# An antibody Fv against a LysR family regulator

An arginine stands among acidic neighbors on one helix of the target, a LysR family transcriptional regulator from Enterobacteriaceae. Around it, charged side chains give way to leucines, alanines and a phenylalanine.

Target sequence: AQQNILALLHTFETAALHMSFTKAATTLSLTQGAVSQRMRSLESMLGFRLFIRMTRKLQLTDEGERLLSVLAFSLKRISDE

Starting antibody Fv: VH: EVKLLESGPGLVAPSESLSITCTISGFERSYRGVSWIRQPPGKGLEWLGVIYSEGHKAFNSLFKSRLSITRDNSKSQVFLEMDSLQTDDTAMYYCAKMLMVQTNSYWGQGTSVTVSS VL: EIVMTQSPKFMSTSIGDRVNITCKATQNVGQYLTWYQQKPGQSPQALIFLTSKRATGVPARFTGSGSGTDFTLTINNVKSEDLADYFCLQQYSLQNTFGSGTKLEIK

In silico complex, binder last:
């Protein structure tokens, strides 16, 4: 089923704040696999990578950093409305 | 290891323009945009703006009408231009890669700009 | 625009003391609060990001706390090398803003 892009963006913000799909999964009451799949789906929808997945490290791409900067304010504003 | 180095004119006459180059070297998997910050002598830090690798920009609204930030990815350089300088634009000017969510930030050593006749 | 106000503006303290520096935002910035240290003659260096996470190499005596609009940097067991200016930075909005700054002197 298609996922709501707002839910995917919220998942992204949570994952970025933890820099850990496992910790984001705990916060969101999801499995790590579900978080990982949501992030792959979001990246596919956007057409660019948000994360670099390294052996012992998760990092944001430049595009990921920029998206997070936009989302921090925008998601709060949407939620408030 | 990421390093940033500012190169600017040092001395600028009032009403003239400022141009500063930030040269970035080292490991290029930066995960943040390149920001410009200035610090007038004895005063605090002022965020001027940011440019991301894909060219998106944001500016401090107080300076937006006088600022231009551009980049040349082939040279790993970012440029700050500011018009109509006055003496209160005297400051140390920094370029930086600032972290939001990651453990390190990288700042240049700064370049001093004095606006004086 | 989001204004960040720091308190105190100036503080003189003794080695071994505990120091609290506060930063107050005019609106909720979530967790997007970074603390910077600037030693005399040096570029700023990050101490704490996302309110409470220490940057690489930062001693455990530096801790950050708070949320929303009220944030605190705590320096436990102050050492002579902690003589510096301290700045908070919000990165919640696209236009980032630094706090007004706190000068810490050791004595």
């Amino acid at each position: 089923a298609q996922q709501n892009i707002l839910a995917l963006l919220h998942t992204f913000e949570t994952a970025a704040l933890h820099m850990s799909f496992t910790k984001a999964a705990t916060t969101l009451s999801l499995t790590q696999g579900a978080v990982s799949q949501r992030m792959r789906s979001l990246e596919s929808m956007l057409g660019f990578r948000l994360f670099i997945r390294m052996t012992r490290k998760l990092q944001l791409t430049d595009e990921g950093e920029r998206l997070l900067s936009v989302l921090a304010f925008s998601l709060k504003r949407i939620s408030d409305e | 290891e990421v390093k940033l180095l500012e190169s600017g004119p040092g001395l600028v006459a009032p009403s003239e323009s400022l141009s500063i180059t930030c040269t970035i070297s080292g490991f290029e998997r930066s995960y943040r945009g390149v920001s410009w910050i200035r610090q007038p002598p004895g005063k605090g830090l002022e965020w001027l703006g940011v440019i991301y690798s894909e060219g998106h920009k944001a500016f401090n609204s107080l300076f937006k009408s006088r600022l231009s930030i551009t980049r040349d990815n082939s040279k790993s350089q970012v440029f700050l231009e500011m018009d109509s300088l006055q003496t209160d634009d005297t400051a140390m000017y920094y370029c930086a890669k600032m972290l939001m969510v990651q453990t390190n930030s990288y700042w240049g050593q700064g370049t001093s700009v004095t606006v004086s006749s | 625009e989001i204004v960040m106000t720091q308190s105190p503006k100036f503080m003189s303290t003794s080695i071994g003391d505990r120091v609290n520096i506060t930063c107050k935002a005019t609106q909720n910035v979530g967790q997007y609060l970074t603390w910077y240290q600037q030693k005399p003659g040096q570029s700023p260096q990050a101490l704490i990001f996302l309110t409470s996470k220490r940057a690489t190499g930062v001693p455990a005596r530096f801790t950050g706390s708070g949320s929303g609009t009220d944030f605190t940097l705590t320096i436990n067991n102050v050492k002579s090398e902690d003589l510096a200016d301290y700045f908070c930075l919000q990165q919640y909005s696209l236009q980032n803003t630094f706090g007004s700054g706190t000068k810490l002197e050791i004595k």

All structures and binding outcomes here come from computer prediction, not from experiments. H: and L: mark the binder's heavy and light chains, each numbered sequentially, and unprefixed residues belong to the target. Each round is compared with the template, the best design so far.

## Round 1: H:E54D and L:L94Y

Problem: In CDR-H2, H:E54 forms a salt bridge with R66 but lies near the like-charged E63. In CDR-L3, L:L94 rests on S69 and V70. What do aspartate and tyrosine, respectively, do here?

Solution: The modelled interface is about level, so the template stays. H:D54 keeps the bridge and avoids E63, while L:Y94 only grazes S69. Reduced repulsion may offset lost packing.

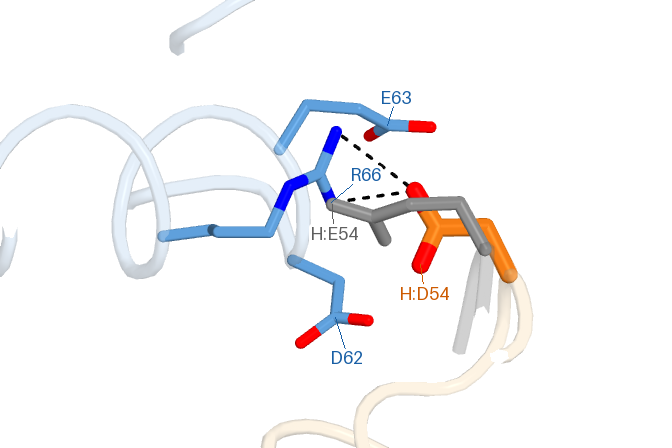
H:E54D beside D62, E63 and R66, with the old side chain gray, the new one orange and target residues blue. Only one of the repeated predictions is pictured each time, with dashes for its possible hydrogen bonds; the text follows the consensus of the predictions, so the two can differ.

## Round 2: H:Y31L, H:E54W and L:S93N

Problem: H:Y31 in CDR-H1 grazes D62, H:E54 pairs with R66, and L:S93 has no steady contact. How do leucine, tryptophan and asparagine fare in their places?

Solution: The set is computed to be unfavorable and is dropped. No reliable binding arrangement emerges, so the contacts cannot identify a cause.

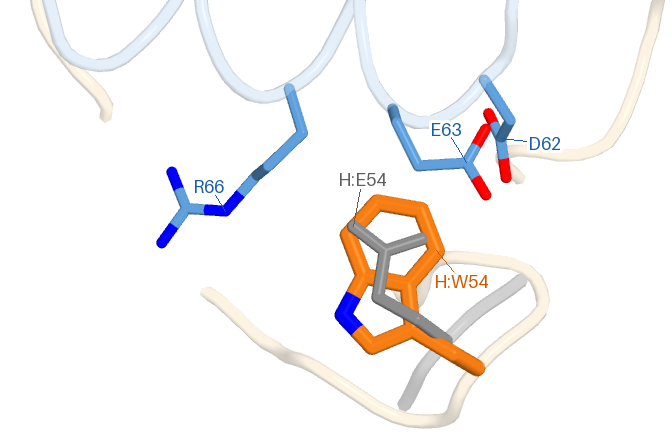
H:E54W near D62, E63 and R66.

## Round 3: L:Q27I

Problem: L:Q27 in CDR-L1 just brushes F73. Does a hydrophobic isoleucine make a difference?

Solution: The modelled interface is essentially unchanged, and the template stands. L:I27 finds no steady partner, suggesting a peripheral position.

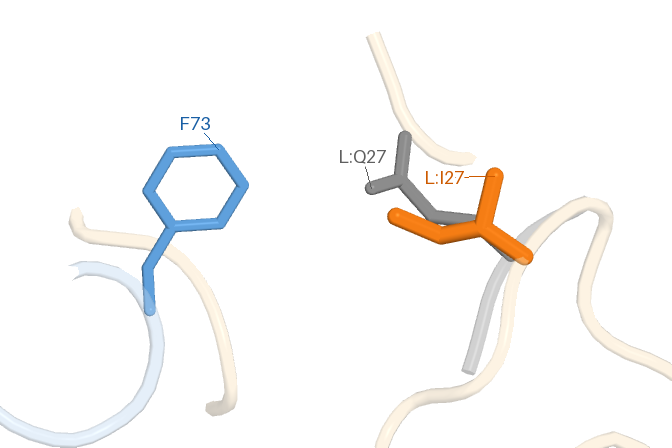
L:Q27I with F73.

## Round 4: H:Y31K and H:Q102S

Problem: H:Y31 grazes D62, and H:Q102 in CDR-H3 skims M19, Q59, L60 and E65. What follows from lysine at the first and serine at the second?

Solution: The modelled interface deteriorates, and neither change is kept. The binder's placement becomes uncertain, leaving no contacts to interpret.

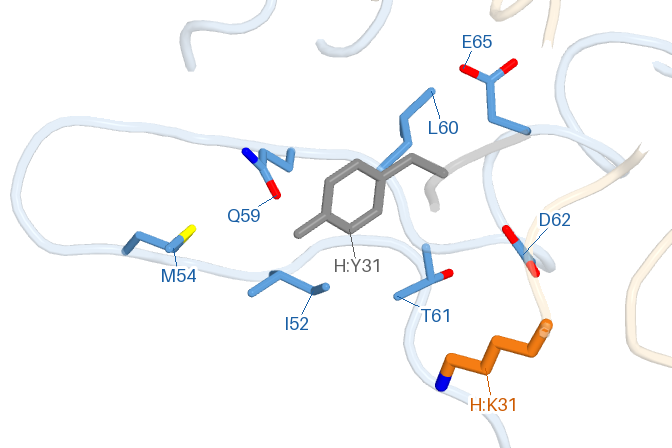
H:Y31K laid onto the template's pose, near L60, T61, D62 and E65.

## Round 5: H:Y52W and L:Y92F

Problem: H:Y52 in CDR-H2 lies against R66, and L:Y92 in CDR-L3 covers A72, F73 and K76. What if they become tryptophan and phenylalanine?

Solution: The modelled interface improves, and both changes enter the template. H:W52 spans D62, R66 and S69, while L:F92 keeps the same partners. The broader indole may cover more helix, and a ring without a hydroxyl may suit the nonpolar patch, but neither effect is isolated.

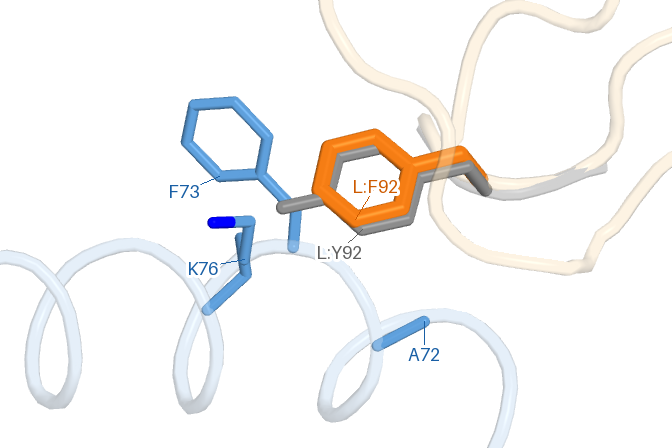
L:Y92F against A72, F73 and K76.

## Round 6: H:V101W, H:Q102W and L:Q27W

Problem: H:V101 in CDR-H3 nestles against M19, L60 and L68. H:Q102 skims Q59 and L60, and L:Q27 brushes F73. What does tryptophan at all three do?

Solution: This combination is computed to be unfavorable and is discarded. H:W101 touches L17 and L68 but leaves M19 and L60, H:W102 takes up M19, and L:W27 remains marginal. The rings may be too large for the space valine occupies.

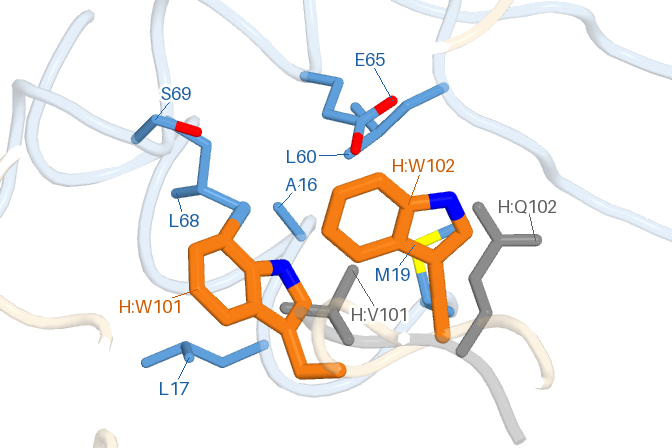
H:V101W and H:Q102W among L17, M19, L60 and L68.

## Round 7: H:Y31K

Problem: H:Y31 still only grazes D62. How does lysine fare alone on the present template?

Solution: The modelled interface improves greatly, and H:K31 is carried forward. It still barely meets D62, but H:R32 gains a hydrogen bond to the L60 backbone, and L:F92 a backbone hydrogen bond with F73. Positive charge near this acidic stretch may help the binder settle. Round 4's result could thus reflect H:Q102S or the older template.

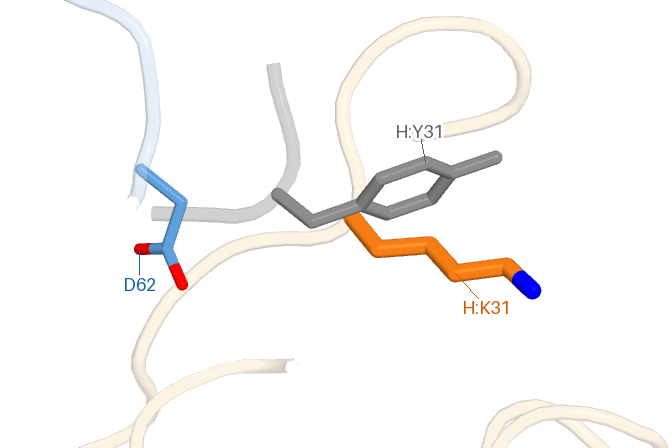
H:Y31K near D62.

## Round 8: H:H56Y

Problem: H:H56 in CDR-H2 leans on R66. What happens with tyrosine's larger ring?

Solution: The change is computed to be unfavorable, so histidine stays. H:Y56 also leans on R66, and the contacts do not explain the difference.

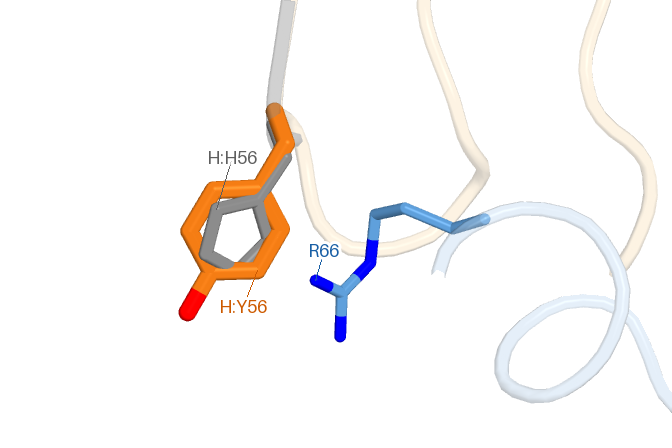
H:H56Y beside R66.

## Round 9: H:M100I

Problem: H:M100 in CDR-H3 lies across L68 and S69. How does isoleucine compare?

Solution: The modelled interface deteriorates, and methionine is retained. H:I100 keeps both partners, but H:V101 loses L60 and L68, and H:R32 loses its salt bridge with E65. Branching next to the backbone may shift the loop.

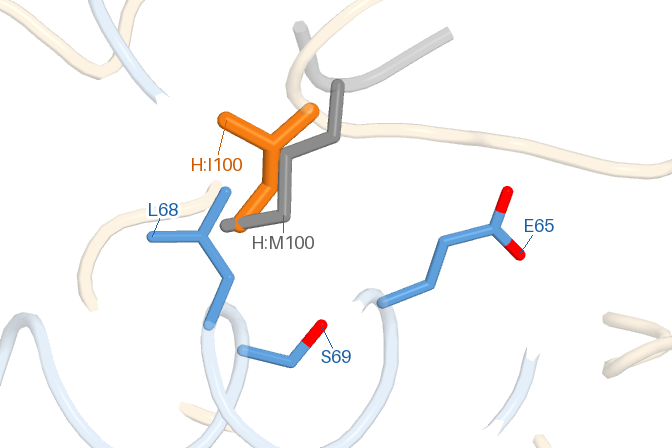
H:M100I with E65, L68 and S69.

## Round 10: L:K53Y

Problem: L:K53 in CDR-L2 hydrogen-bonds to the L17 backbone. What does tyrosine do there?

Solution: The swap is computed to be unfavorable and is set aside. L:Y53 merely brushes L17 and H18, and H:V101 slips off L68. Lysine's flexible amine probably reaches a backbone oxygen that the rigid ring cannot.

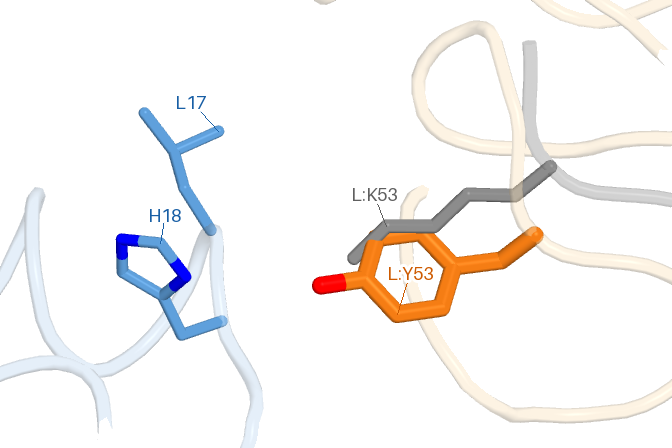
L:K53Y near L17 and H18.

## Round 11: H:H56Y and H:V101T

Problem: H:H56 leans on R66, and H:V101 contacts M19, L60 and L68. What comes of pairing tyrosine at the first with threonine at the second?

Solution: The modelled interface deteriorates sharply, and the template stands. H:Y56 moves to V70. H:T101 keeps L60 but hydrogen-bonds to E65, while H:R32 abandons L60 and E65 for D62. The drop exceeds that of H:H56Y alone, suggesting that a hydroxyl suits this hydrophobic spot poorly.

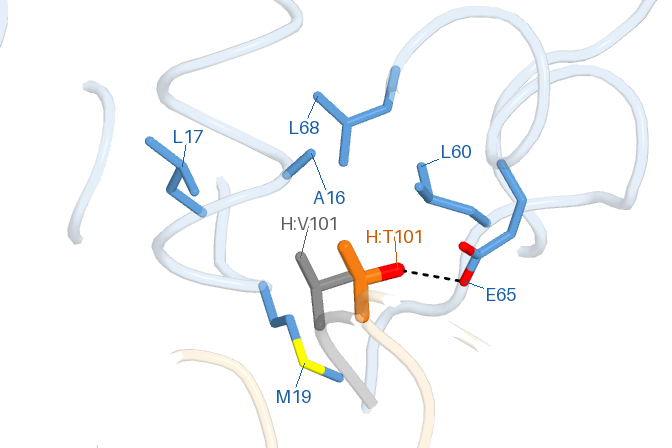
H:V101T among M19, L60, E65 and L68.

## Round 12: H:E54Y, L:F92Y and L:S93L

Problem: H:E54 bridges to R66 near the acidic D62 and E63. L:F92 covers A72, F73 and K76, and L:S93 grazes F73. What about tyrosines at the first two and leucine at the third?

Solution: Together they are computed to be strongly unfavorable, and none is kept. H:Y54 rests on E63 with no bridge to R66. L:Y92 loses K76 and the backbone bond with F73, and H:R32 loses E65. These losses probably outweigh the new packing of L:L93 on F73.

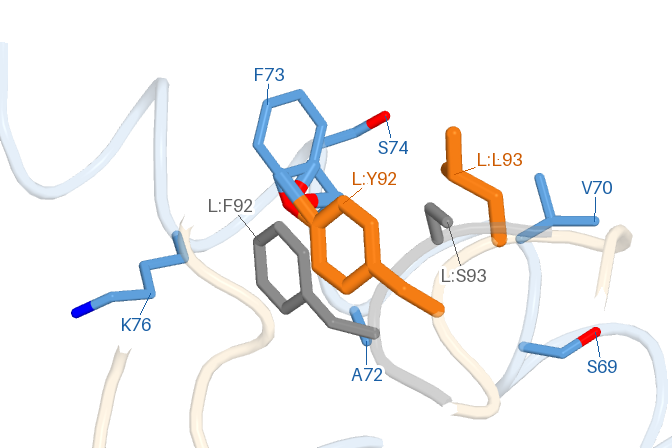
L:F92Y and L:S93L near A72, F73 and K76.

## Round 13: H:R32N and H:Q102S

Problem: H:R32 in CDR-H1 bonds to the L60 backbone and pairs with E65, to which H:Q102 now also hydrogen-bonds. How do the shorter asparagine and serine fare?

Solution: The modelled interface deteriorates markedly, so both are dropped. H:N32 only grazes D62, and H:S102 scarcely reaches E65. The H:M100 backbone bonds to E65 instead, apparently a poor substitute for the long polar side chains.

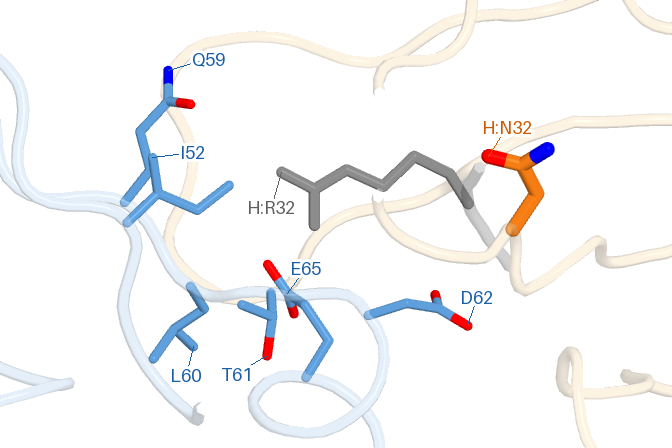
H:R32N near L60, D62 and E65.

## Round 14: H:W52E

Problem: H:W52 spreads over D62, R66 and S69. What does an acidic glutamate do beside that arginine?

Solution: The change is computed to be highly unfavorable, and tryptophan remains. No dependable bound structure is predicted. Lost aromatic surface and repulsion from D62 are plausible causes.

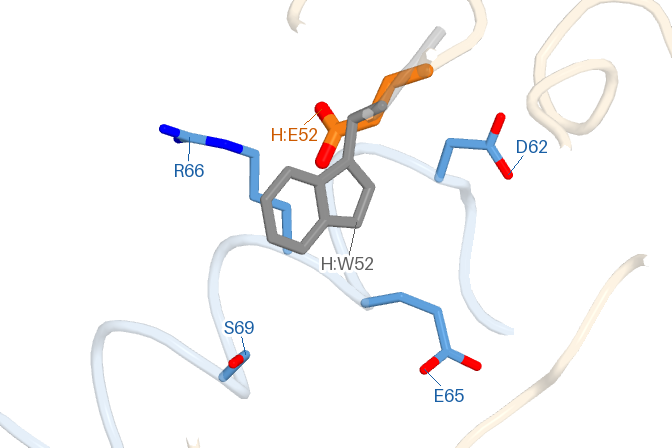
H:W52E with D62, E65, R66 and S69.

## Round 15: H:M100F and L:Y32L

Problem: H:M100 lies on L68 and S69. L:Y32 in CDR-L1 hydrogen-bonds to E13 and touches L17, L68 and A72. What if they become phenylalanine and leucine?

Solution: The modelled interface holds roughly steady, leaving the template as it is. H:F100 keeps both partners, whereas L:L32 retains only L17. H:V101 loses M19 and L60, and L:K53 its bond, but H:Q102 gains packing and a hydrogen bond at L60. Gains and losses may cancel.

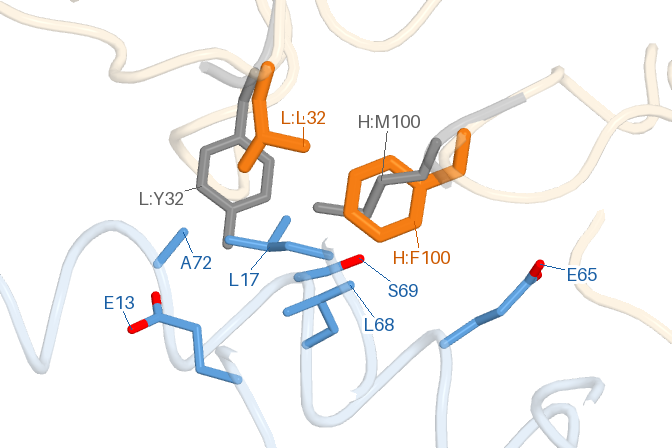
L:Y32L and H:M100F near E13, L17, L68, S69 and A72.

## Round 16: H:S53G, H:L99T and L:S93T

Problem: H:S53 in CDR-H2 bonds to D62 through both backbone and side chain. H:L99 has no steady contact, and L:S93 grazes F73. What do glycine at the first and threonines at the others do?

Solution: The set is computed to be favorable and becomes the template. H:G53 keeps the backbone bond, H:T99 still has no steady partner, and L:T93 packs against F73. H:V101 also reaches A16 and L17. Added nonpolar contact may explain the gain, though no single change can be credited.

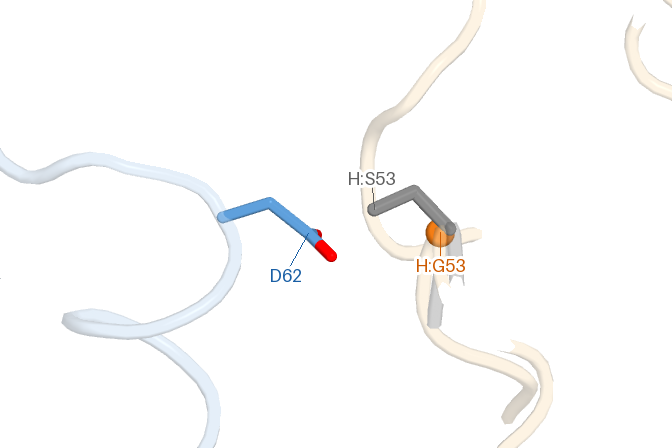
H:S53G beside D62.

## Round 17: H:K31R

Problem: H:K31 lightly touches D62. Does arginine behave differently?

Solution: The modelled interface stays about the same, and lysine is kept. H:R31 touches D62 just as lightly, consistent with charge mattering more than exact shape.

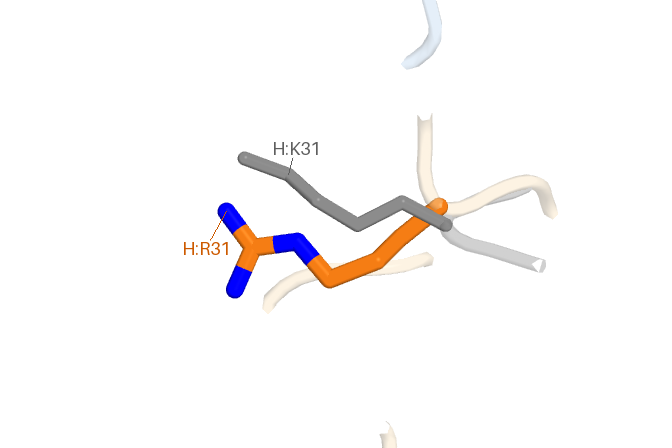
H:K31R, with no target residue close enough to be drawn.

## Round 18: H:K31F and H:R32F

Problem: H:K31 grazes D62, while H:R32 engages the L60 backbone and E65. What happens with phenylalanine at both?

Solution: The modelled interface deteriorates, and the template stands. Both rings barely meet D62, and H:V101 loses L17. Uncharged rings cannot reproduce arginine's bonds, which likely contributes.

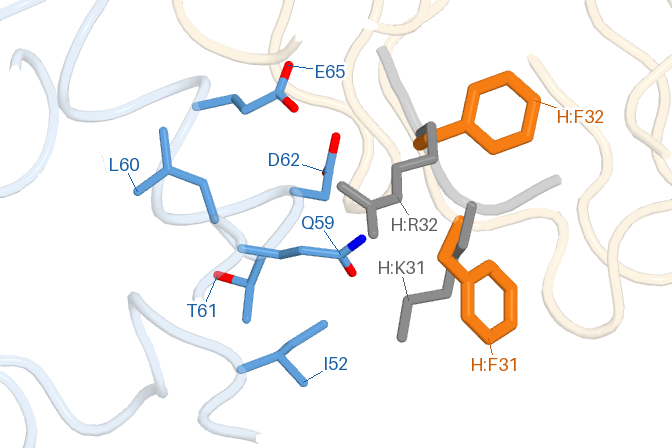
H:R32F and H:K31F near L60, D62 and E65.

## What this target wants

The best design comes from round 16 and carries H:Y31K, H:Y52W, H:S53G, H:L99T, L:Y92F and L:S93T. Its interface is confidently modelled and computed to be far more favorable than the start.

Final sequence: VH: EVKLLESGPGLVAPSESLSITCTISGFERSKRGVSWIRQPPGKGLEWLGVIWGEGHKAFNSLFKSRLSITRDNSKSQVFLEMDSLQTDDTAMYYCAKMTMVQTNSYWGQGTSVTVSS VL: EIVMTQSPKFMSTSIGDRVNITCKATQNVGQYLTWYQQKPGQSPQALIFLTSKRATGVPARFTGSGSGTDFTLTINNVKSEDLADYFCLQQFTLQNTFGSGTKLEIK

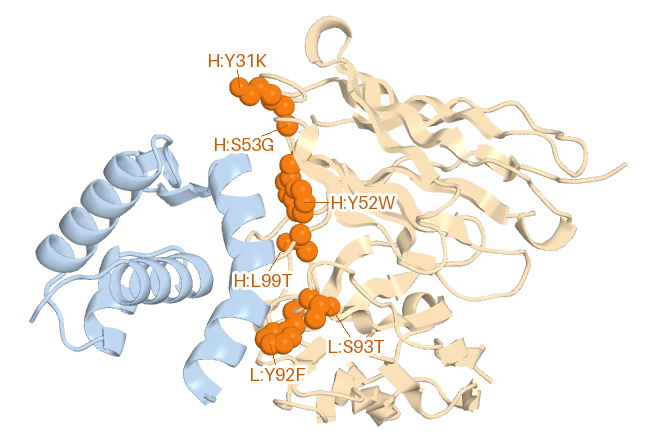
The final complex, with the target pale blue, the binder pale orange and side chains that differ from the start as orange spheres.

Around D62 and E65, the predictions favor positive charge and hydrogen-bond donors. H:R32 and H:K97 pair with E65, H:Q102 hydrogen-bonds to it, and the backbones of H:G33 and H:G53 hold D62. Lysine or arginine suits the neighboring position H:31. Over R66, they favor the broad ring of H:W52, with H:H56 alongside.

On the nonpolar surface, they favor compact H:V101 among A16, L17, M19, L60 and L68, and a hydrophobic residue such as H:M100 over L68 and S69. L:F92 and L:T93 cover F73, L:L94 rests on S69 and V70, and L:K53 reaches the L17 backbone. L:Y32 bonds to E13, although it proves replaceable alongside H:M100F.

The predictions argue against glutamate at H:52, isoleucine at H:100, and tyrosine at H:56 or L:53. With less certainty, because these changes come in combinations, they also discourage replacing H:R32, shortening H:Q102, placing aromatic rings at H:54, or making H:V101 bulky or polar.